Researcher: This site on a DUF4250 domain-containing protein from Agarivorans mixes oily side chains with charged and polar ones, mostly on helices. How can an antibody Fv cover the former while satisfying the latter?

The target is: MLDQQRVQQMDINILVSIVNMQIRNEFSSFTELCRFYELNQSQLSQRLASAGYQLQAKQQQFTAA

The starting Fv is: VH: QVQLVQSGAEVKKPGASVKVSCKAFGYTSTKHNIHWVRQAPGQGLEWVGWIKIDDGRTNYAQKFQGRVTMTRDTSISTAYMELSRLRSDDTAVYYCARFDLLLADFDIWGQGTMVTVSS VL: DIQMTQSPSSVSASVGDRVTIACRASESISVLLNWYQQRPGKAPQLLIYAASFLQSGVPSRFSGSGSGTDFTLTINSLQPEDFATYYCQQVEYLPYTFGGGTKLEIK

The two are predicted to dock like this:
């Protein structure tokens, strides 16, 4: 079952790898990914930011700062 | 119980087409992708492509472009793979598998459909 | 396409042995590598996802490690039911390619 709870419990480095892969392979943007999975975009972005990952808007990929 | 049930074995002649079905049970199919993977006798696994069950978007391995069509019928929770212009090296077991998009893995596999192409 | 090279192609081992299977990607796939077990006549079954995480219900004698291009599956204290073929698969880039397989045989 894909839901917000599983995303919040996942290892952050695995999560960023999966998010970046999904955007690259199956979606066009972080917003589309979050809409499809019904994820809270602000909450997910803040969680990735707390681990040092920032969305690069042109590439639509999270990278370490 | 979560499972994928595939249609039965097929015997085809070269040049024909085959359509394999994959029916989903025990989960909401529109929230997952179905991938197709084949395995020739005595050989390894080969990824064929995927279909998004929600909107019908597809992605096929280049080897199968132009010969494979993946479709779905959400009213009966069923995905399909059709392979045309069959040749003897298309003989394989064809599996459907549920892709867990968050974990990026194939957690549930169908039982497989043997497709034999012989003259 | 990313080539996945498994080694060895086959291994003979005894119950109780420790076996290590290697998988190498032709370019970095970060940690997006899965391991599957396939018994004769059966569909593959997921063992490990994200290089090192055990799927629910998989015995703890299975473990995985690696990142980038080099990955391993280790089976500690082999059991009779572990004699099967093992496949790695990368899911970083389409198409999602598999390794050639490693057949683990009883000796």
């Amino acid at each position: 079952m894909l839901d917000q709870q599983r995303v919040q419990q996942m290892d952050i480095n695995i999560l960023v790898s999966i998010v970046n892969m999904q955007i690259r392979n199956e979606f066009s943007s972080f917003t589309e990914l979050c809409r499809f999975y019904e994820l809270n975009q602000s909450q997910l972005s803040q969680r990735l930011a707390s681990a040092g990952y920032q969305l690069q808007a042109k590439q639509q990929q999270f990278t370490a700062a | 119980q979560v499972q994928l049930v595939q249609s039965g074995a097929e015997v085809k002649k070269p040049g024909a087409s085959v359509k394999v079905s994959c029916k989903a049970f025990g989960y909401t199919s529109t929230k997952h992708n179905i991938h197709w993977v084949r395995q020739a006798p005595g050989q390894g696994l080969e990824w064929v492509g995927w279909i998004k069950i929600d909107d019908g978007r597809t992605n096929y391995a280049q080897k199968f472009q132009g010969r494979v069509t993946m479709t779905r019928d959400t009213s009966i929770s069923t995905a399909y793979m059709e392979l045309s212009r069959l040749r003897s090296d298309d003989t394989a077991v064809y599996y459907c598998a549920r892709f867990d998009l968050l974990l990026a893995d194939f957690d549930i596999w169908g039982q497989g459909t043997m497709v034999t192409v012989s003259s | 396409d990313i080539q996945m090279t498994q080694s060895p192609s086959s291994v003979s081992a005894s119950v109780g042995d420790r076996v290590t299977i290697a998988c190498r990607a032709s370019e970095s796939i970060s940690v997006l590598l899965n391991w599957y077990q396939q018994r004769p006549g059966k569909a593959p079954q997921l063992l490990i996802y994200a290089a090192s995480f055990l799927q629910s219900g998989v015995p703890s004698r299975f473990s995985g490690s690696g990142s980038g291009t080099d990955f391993t599956l280790t089976i500690n204290s082999l059991q009779p039911e572990d004699f099967a073929t093992y496949y790695c698969q990368q899911v970083e880039y389409l198409p999602y390619t598999f390794g050639g397989g490693t057949k683990l045989e009883i000796k």

Modeller: Every structure and outcome here is computed, and no affinity is measured. Numbering is sequential along each chain. Binder residues are marked heavy or light; all others are the target's.

Researcher: Heavy Lys31 in CDR-H1 has no steady target contact. Does heavy Lys31→Arg disrupt association?

Modeller: No, predicted association is about the same, so the starting design remains the current lead. Arginine forms a salt bridge with Glu38, but heavy Lys52 loses its bridge to Glu26, possibly cancelling the gain.

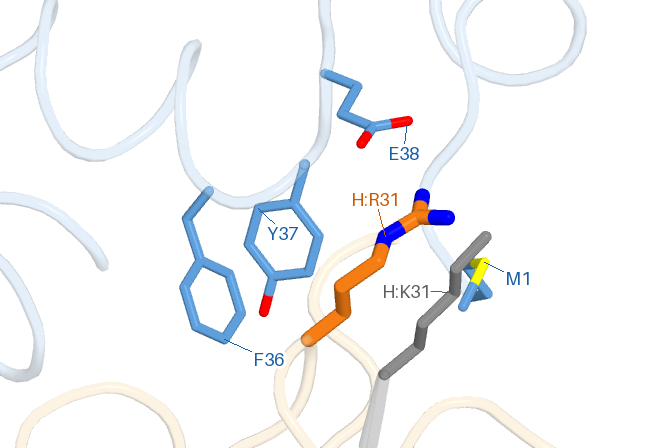
Heavy Lys31→Arg near Phe36 and Glu38, with the old side chain gray, the new orange and target residues blue. Here and below, any dashes link polar atoms that lie close in one sampled model; the description keeps to bonds found in a majority of the models.

Researcher: Light Val91 in CDR-L3 grazes Met21 and Asn25. Would ordering light Val91→Ser give me a better binder?

Modeller: No, an equivalent one is predicted, so valine stays. Serine is just as peripheral, which may explain the tolerance.

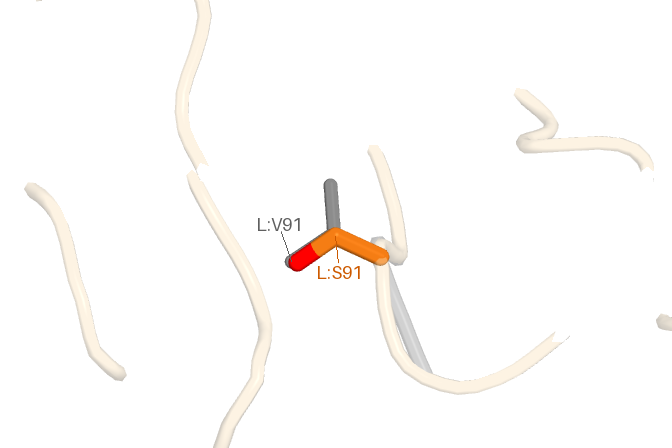
Light Val91→Ser, with no target residue near enough to draw.

Researcher: In CDR-H3, heavy Leu101 touches Gln22 and Tyr37, its backbone hydrogen-bonding to Gln22. Heavy Leu103 skims Arg6, Met10 and Ile18. Do heavy Leu101→Phe and Leu103→Thr tighten or loosen the modelled complex?

Modeller: They tighten it, and this mutant becomes the current lead. Phenylalanine loses the hydrogen bond but reaches Leu33 and Leu39 as well as Gln22 and Tyr37, while threonine stays marginal. The ring plausibly fills a hydrophobic hollow, though neither change is isolated.

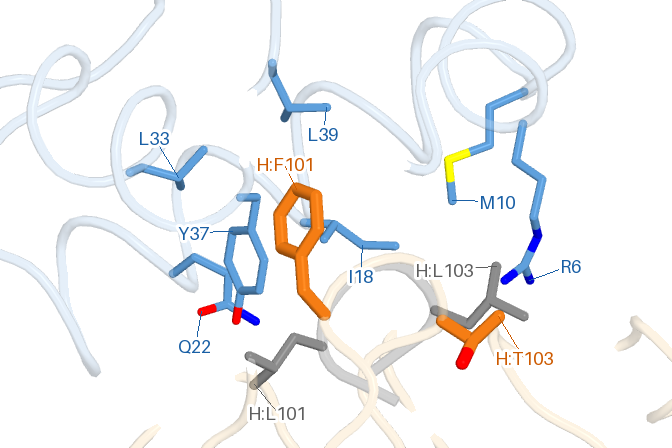
Heavy Leu101→Phe and Leu103→Thr with Ile18, Gln22, Leu33, Tyr37 and Leu39.

Researcher: Heavy Lys52 in CDR-H2 now hydrogen-bonds to Glu26's backbone and lies against Phe27. Heavy Lys52→Arg: keep or toss?

Modeller: Either; predicted binding is similar, so lysine stays. Arginine touches Phe27 and Phe36 without that bond, apparently an even trade.

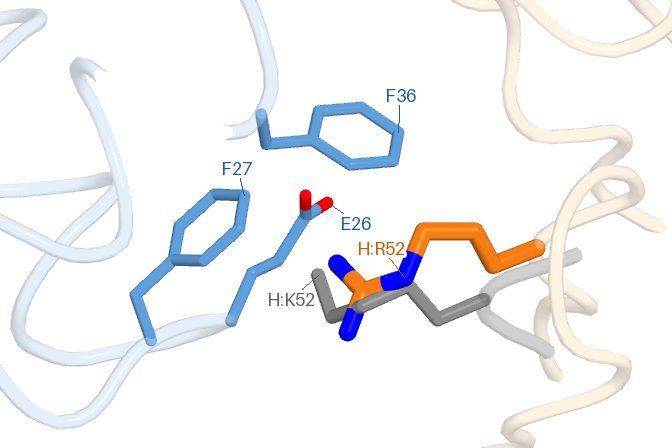
Heavy Lys52→Arg beside Glu26, Phe27 and Phe36.

Researcher: Heavy Asn33 in CDR-H1 also hydrogen-bonds to Glu26, and light Leu32 in CDR-L1 rests on Ser17 and Met21. Do heavy Asn33→Ile, heavy Lys52→Val and light Leu32→Trp weaken or strengthen the grip?

Modeller: They weaken the predicted grip and are dropped. Isoleucine meets Glu26 and valine meets Phe36, neither keeping its predecessor's hydrogen bond. Tryptophan bonds to Ser17 and touches Ile18 but leaves Met21. Any of these could be responsible.

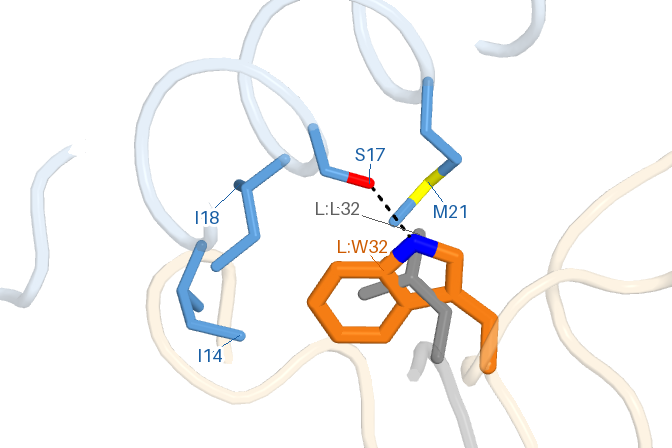
Light Leu32→Trp among Ile14, Ser17, Ile18 and Met21.

Researcher: Heavy Phe101 sits among Gln22, Leu33, Tyr37 and Leu39, heavy Leu102 touches Asp3, Arg6 and Val7, and heavy Thr103 brushes Arg6 and Ile18. Do heavy Phe101→Tyr, Leu102→Ile and Thr103→Phe disrupt association?

Modeller: Yes, predicted association suffers, so the current lead stands. Isoleucine keeps the same partners, and the new phenylalanine meets Arg6 and Met10. Tyrosine regains the backbone bond to Gln22 but packs only against Tyr37; its hydroxyl may suit the target's leucines poorly.

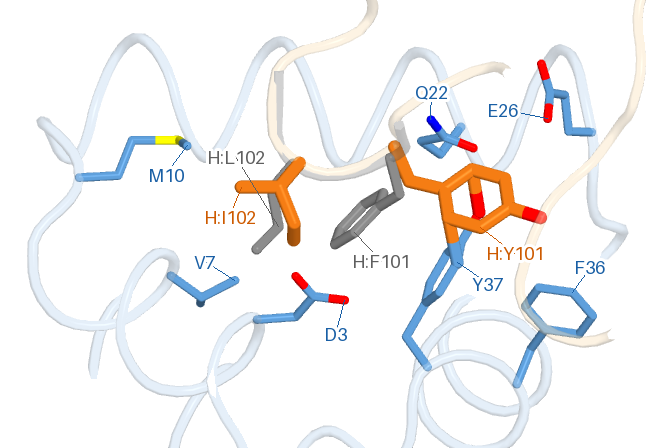
Heavy Phe101→Tyr and Leu102→Ile with Asp3, Val7, Gln22 and Tyr37.

Researcher: Back at heavy Lys52, against Glu26 and Phe27, would ordering heavy Lys52→Asn give me a better binder?

Modeller: No, the prediction is equivalent, and lysine stays. Asparagine touches Phe36 instead, suggesting that positive charge is dispensable here.

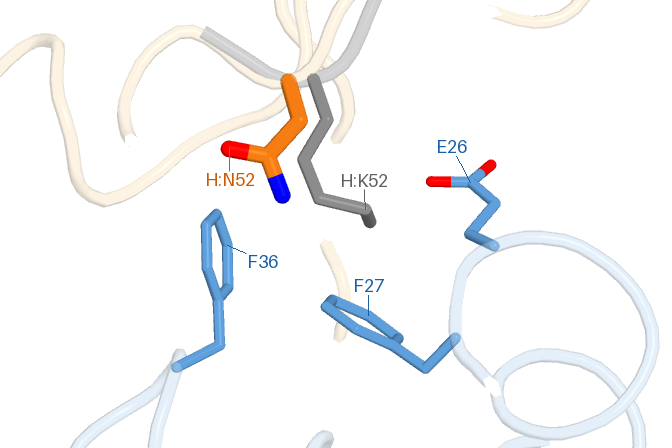
Heavy Lys52→Asn near Glu26, Phe27 and Phe36.

Researcher: Heavy Arg57 in CDR-H2 forms a salt bridge with Glu32. Does heavy Arg57→His tighten or loosen the complex?

Modeller: Neither; the modelled complex holds about as well, and arginine stays. Histidine makes no lasting contact, so the bridge probably adds little, as is common when water competes for charges.

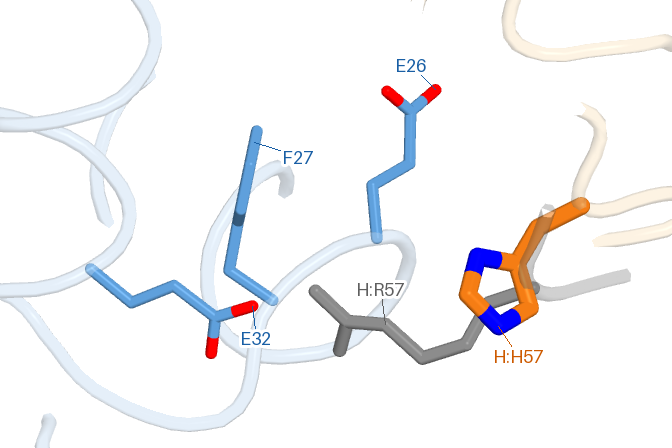
Heavy Arg57→His with Glu26, Phe27 and Glu32.

Researcher: Heavy Leu102 lies on Asp3, Arg6 and Val7, heavy Ala104 grazes Ile18 and Met21, and light Tyr96 in CDR-L3 hydrogen-bonds to Asn25 and Glu26. Heavy Leu102→Met, heavy Ala104→Glu and light Tyr96→Thr: keep or toss?

Modeller: Toss; predicted binding is far worse. This mutant cannot be placed reliably on the target, so contacts offer no explanation. A charge beside oily residues and the removal of tyrosine's hydrogen bonds are both plausible costs.

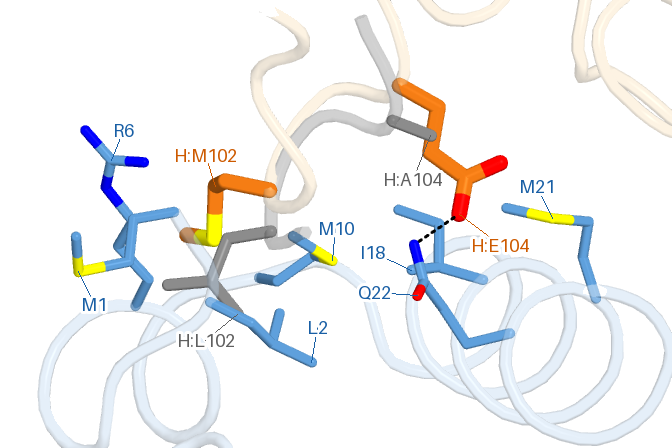
Heavy Leu102→Met and Ala104→Glu with Arg6, Met10, Ile18 and Met21.

Researcher: With heavy Phe101 reaching Leu33 and Leu39, and heavy Ala104 hardly engaged, do heavy Phe101→Ile and Ala104→Pro weaken or strengthen the grip?

Modeller: They weaken it in the prediction and are discarded. Proline settles against Ile18 and Met21, but isoleucine, touching Leu2, Gln22 and Tyr37, misses Leu33 and Leu39. Heavy Asp100 also loses its salt bridge to Arg6. Shorter reach or a reshaped loop could explain the decline.

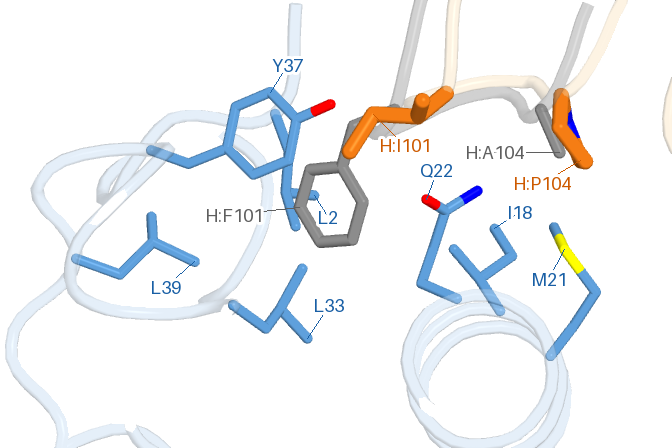
Heavy Phe101→Ile and Ala104→Pro with Ile18, Met21, Leu33, Tyr37 and Leu39.

Researcher: Light Ser30 in CDR-L1 only brushes Ser17. Does light Ser30→Asn disrupt association?

Modeller: No, computed association is essentially unaffected, and serine stays. Asparagine finds no stable partner, consistent with a position at the rim.

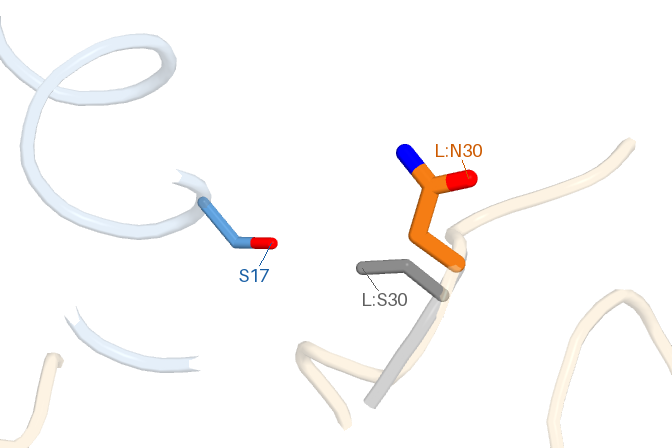
Light Ser30→Asn near Ser17.

Researcher: Light Glu92 in CDR-L3 pairs with Arg24's charge, and its backbone hydrogen-bonds to Arg24 and Asn25. Would ordering light Glu92→Asp give me a better binder?

Modeller: No, an equivalent binder is expected, so glutamate stays. Aspartate preserves all those interactions, suggesting that either length of acid fits.

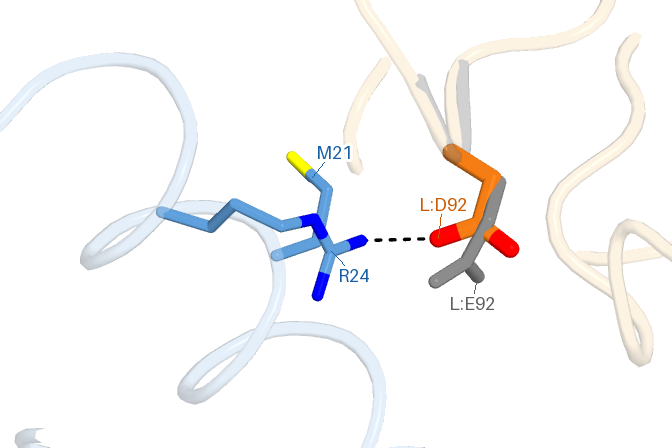
Light Glu92→Asp beside Met21 and Arg24.

Researcher: Heavy Asn33 hydrogen-bonds to Glu26. Does heavy Asn33→Ile alone tighten or loosen the modelled complex?

Modeller: It tightens it and joins the current lead. Isoleucine lies against Glu26 and Phe36, and covering that aromatic surface probably outweighs the lost bond. The earlier setback involving this change therefore likely reflects its companions or the combination.

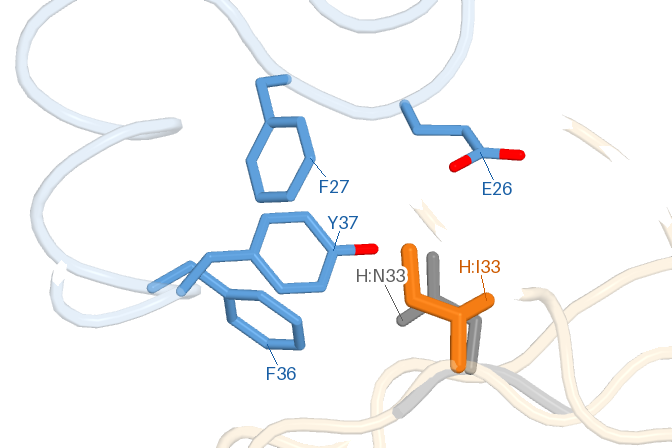
Heavy Asn33→Ile among Glu26, Phe27, Phe36 and Tyr37.

Researcher: Light Ala50 in CDR-L2 touches Ile14. Light Ala50→Trp: keep or toss?

Modeller: Keep; predicted binding improves, making this the current lead. Tryptophan spans Met10 and Ile14, and heavy Leu102 also gains Met10. The broad ring likely buries hydrophobic surface beyond alanine's reach.

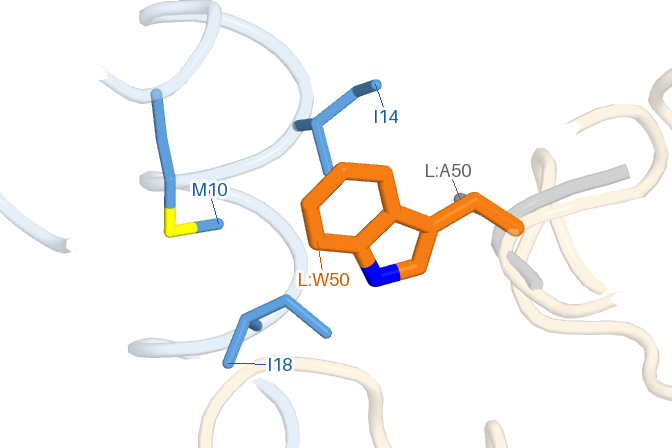
Light Ala50→Trp with Met10, Ile14 and Ile18.

Researcher: Heavy Lys52 now contacts Glu26, Phe27, Glu32 and Phe36, light Trp50 covers Met10 and Ile14, and light Tyr93 in CDR-L3 leans on Arg24. Do heavy Lys52→Arg, light Trp50→Ala and light Tyr93→Arg weaken or strengthen the grip?

Modeller: They weaken the computed grip, so none is kept. Heavy Arg52 retains most contacts, but light Ala50 loses Met10, and light Arg93 leaves Arg24 and merely skims Asn25. Given the earlier single changes, losing tryptophan probably matters; repulsion from Arg24 may contribute.

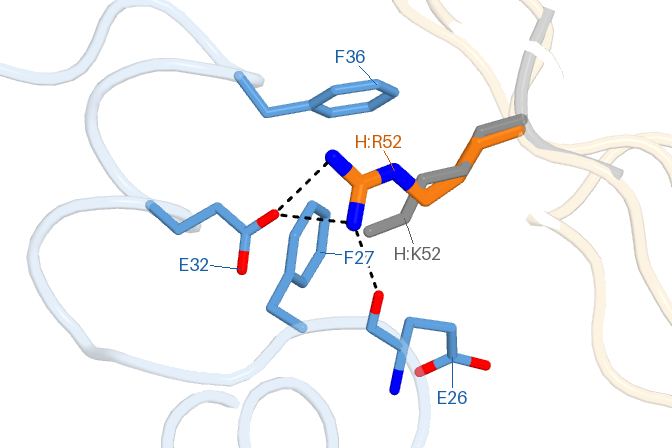
Heavy Lys52→Arg with Glu26, Phe27, Glu32 and Phe36.

Researcher: Heavy Lys31 grazes the stretch from Arg35 to Glu38, heavy Lys52 has the partners just named, and heavy Asp54 in CDR-H2 touches Phe36. Do heavy Lys31→Arg, Lys52→Arg and Asp54→Leu disrupt association?

Modeller: No, predicted association is promoted, and this mutant becomes the current lead. Heavy Arg31 hydrogen-bonds to the backbones of Arg35 and Phe36 and forms a salt bridge with Glu38. Heavy Arg52 keeps lysine's partners. Leucine meets Phe36, plausibly suiting the ring better than an acid does. Each arginine alone is neutral in earlier designs, but that does not establish leucine as the cause.

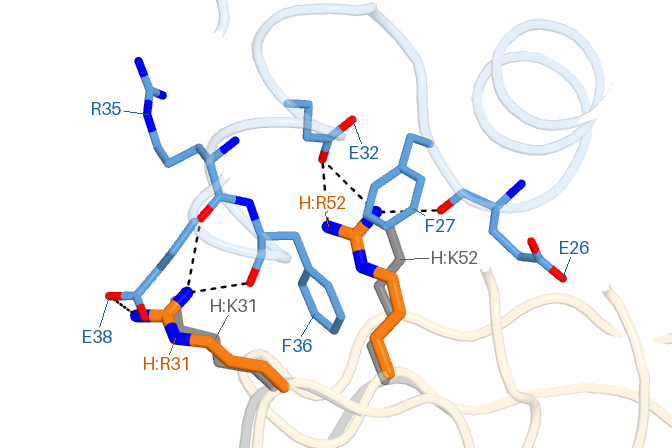
Heavy Lys52→Arg and Lys31→Arg with Glu26, Glu32, Arg35, Phe36 and Glu38.

Researcher: Light Leu32 rests on Met21, light Trp50 on Met10 and Ile14, and light Tyr93 on Arg24. Do light Leu32→Asn, Trp50→Ala and Tyr93→Arg tighten or loosen the modelled complex?

Modeller: They loosen it greatly, and the current lead stands. Asparagine hydrogen-bonds to Ser17, but all three positions give up their former packing. New polar bonds apparently cannot repay that loss.

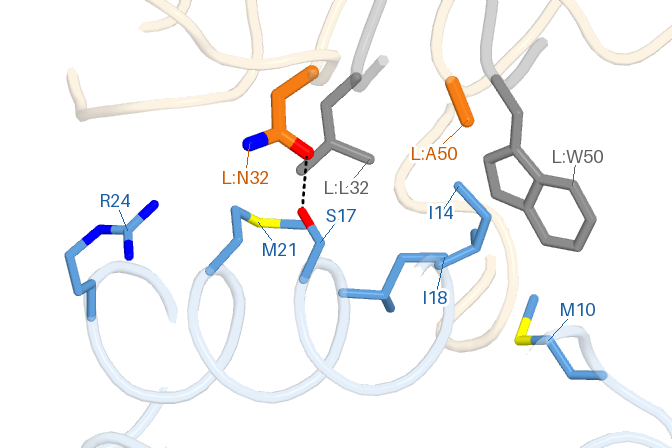
Light Leu32→Asn and Trp50→Ala with Met10, Ile14, Ser17 and Met21.

Researcher: Heavy Arg52 contacts Glu26, Phe27, Glu32 and Phe36, while light Glu92 pairs with Arg24. Heavy Arg52→Lys and light Glu92→Arg: keep or toss?

Modeller: Toss; predicted binding worsens. Lysine preserves the contacts. Light Arg92 keeps its backbone bonds but puts positive charge beside Arg24, so repulsion replacing a salt bridge is the likelier cause.

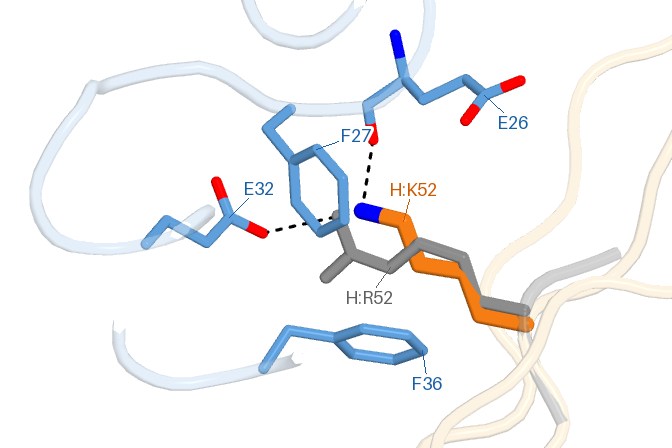
Heavy Arg52→Lys near Glu26, Phe27, Glu32 and Phe36.

Researcher: Which design is best overall?

Modeller: The current lead, predicted to bind far better than the start. It carries heavy Lys31→Arg, Asn33→Ile, Lys52→Arg, Asp54→Leu, Leu101→Phe and Leu103→Thr, plus light Ala50→Trp, and its interface is modelled with confidence.

Its sequence is: VH: QVQLVQSGAEVKKPGASVKVSCKAFGYTSTRHIIHWVRQAPGQGLEWVGWIRILDGRTNYAQKFQGRVTMTRDTSISTAYMELSRLRSDDTAVYYCARFDFLTADFDIWGQGTMVTVSS VL: DIQMTQSPSSVSASVGDRVTIACRASESISVLLNWYQQRPGKAPQLLIYWASFLQSGVPSRFSGSGSGTDFTLTINSLQPEDFATYYCQQVEYLPYTFGGGTKLEIK

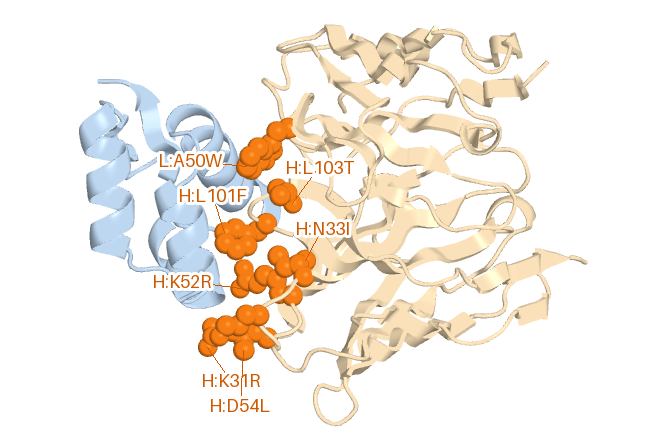
The final complex, with the target pale blue, the binder pale orange and changed side chains as orange spheres.

Researcher: What does this target want from a binder?

Modeller: The predictions favor hydrophobic cover: phenylalanine at heavy 101 against Tyr37 and Leu39, isoleucine at heavy 33 by Phe27 and Phe36, and tryptophan at light 50 over Met10 and Ile14. Heavy Leu102, light Leu32 and light Tyr93 extend that packing, while heavy Arg31, Arg52 and Leu54 are favored as a group around Phe36. Polar support comes from either acid at light 92 facing Arg24, heavy Asp100 facing Arg6, and light Tyr96 bonding to Asn25 and Glu26.

They disfavor positive charge near Arg24, stripping the light chain's packing, tyrosine or isoleucine at heavy 101, and possibly an acid near Ile18 and Met21, although these warnings rest on mutants with several changes.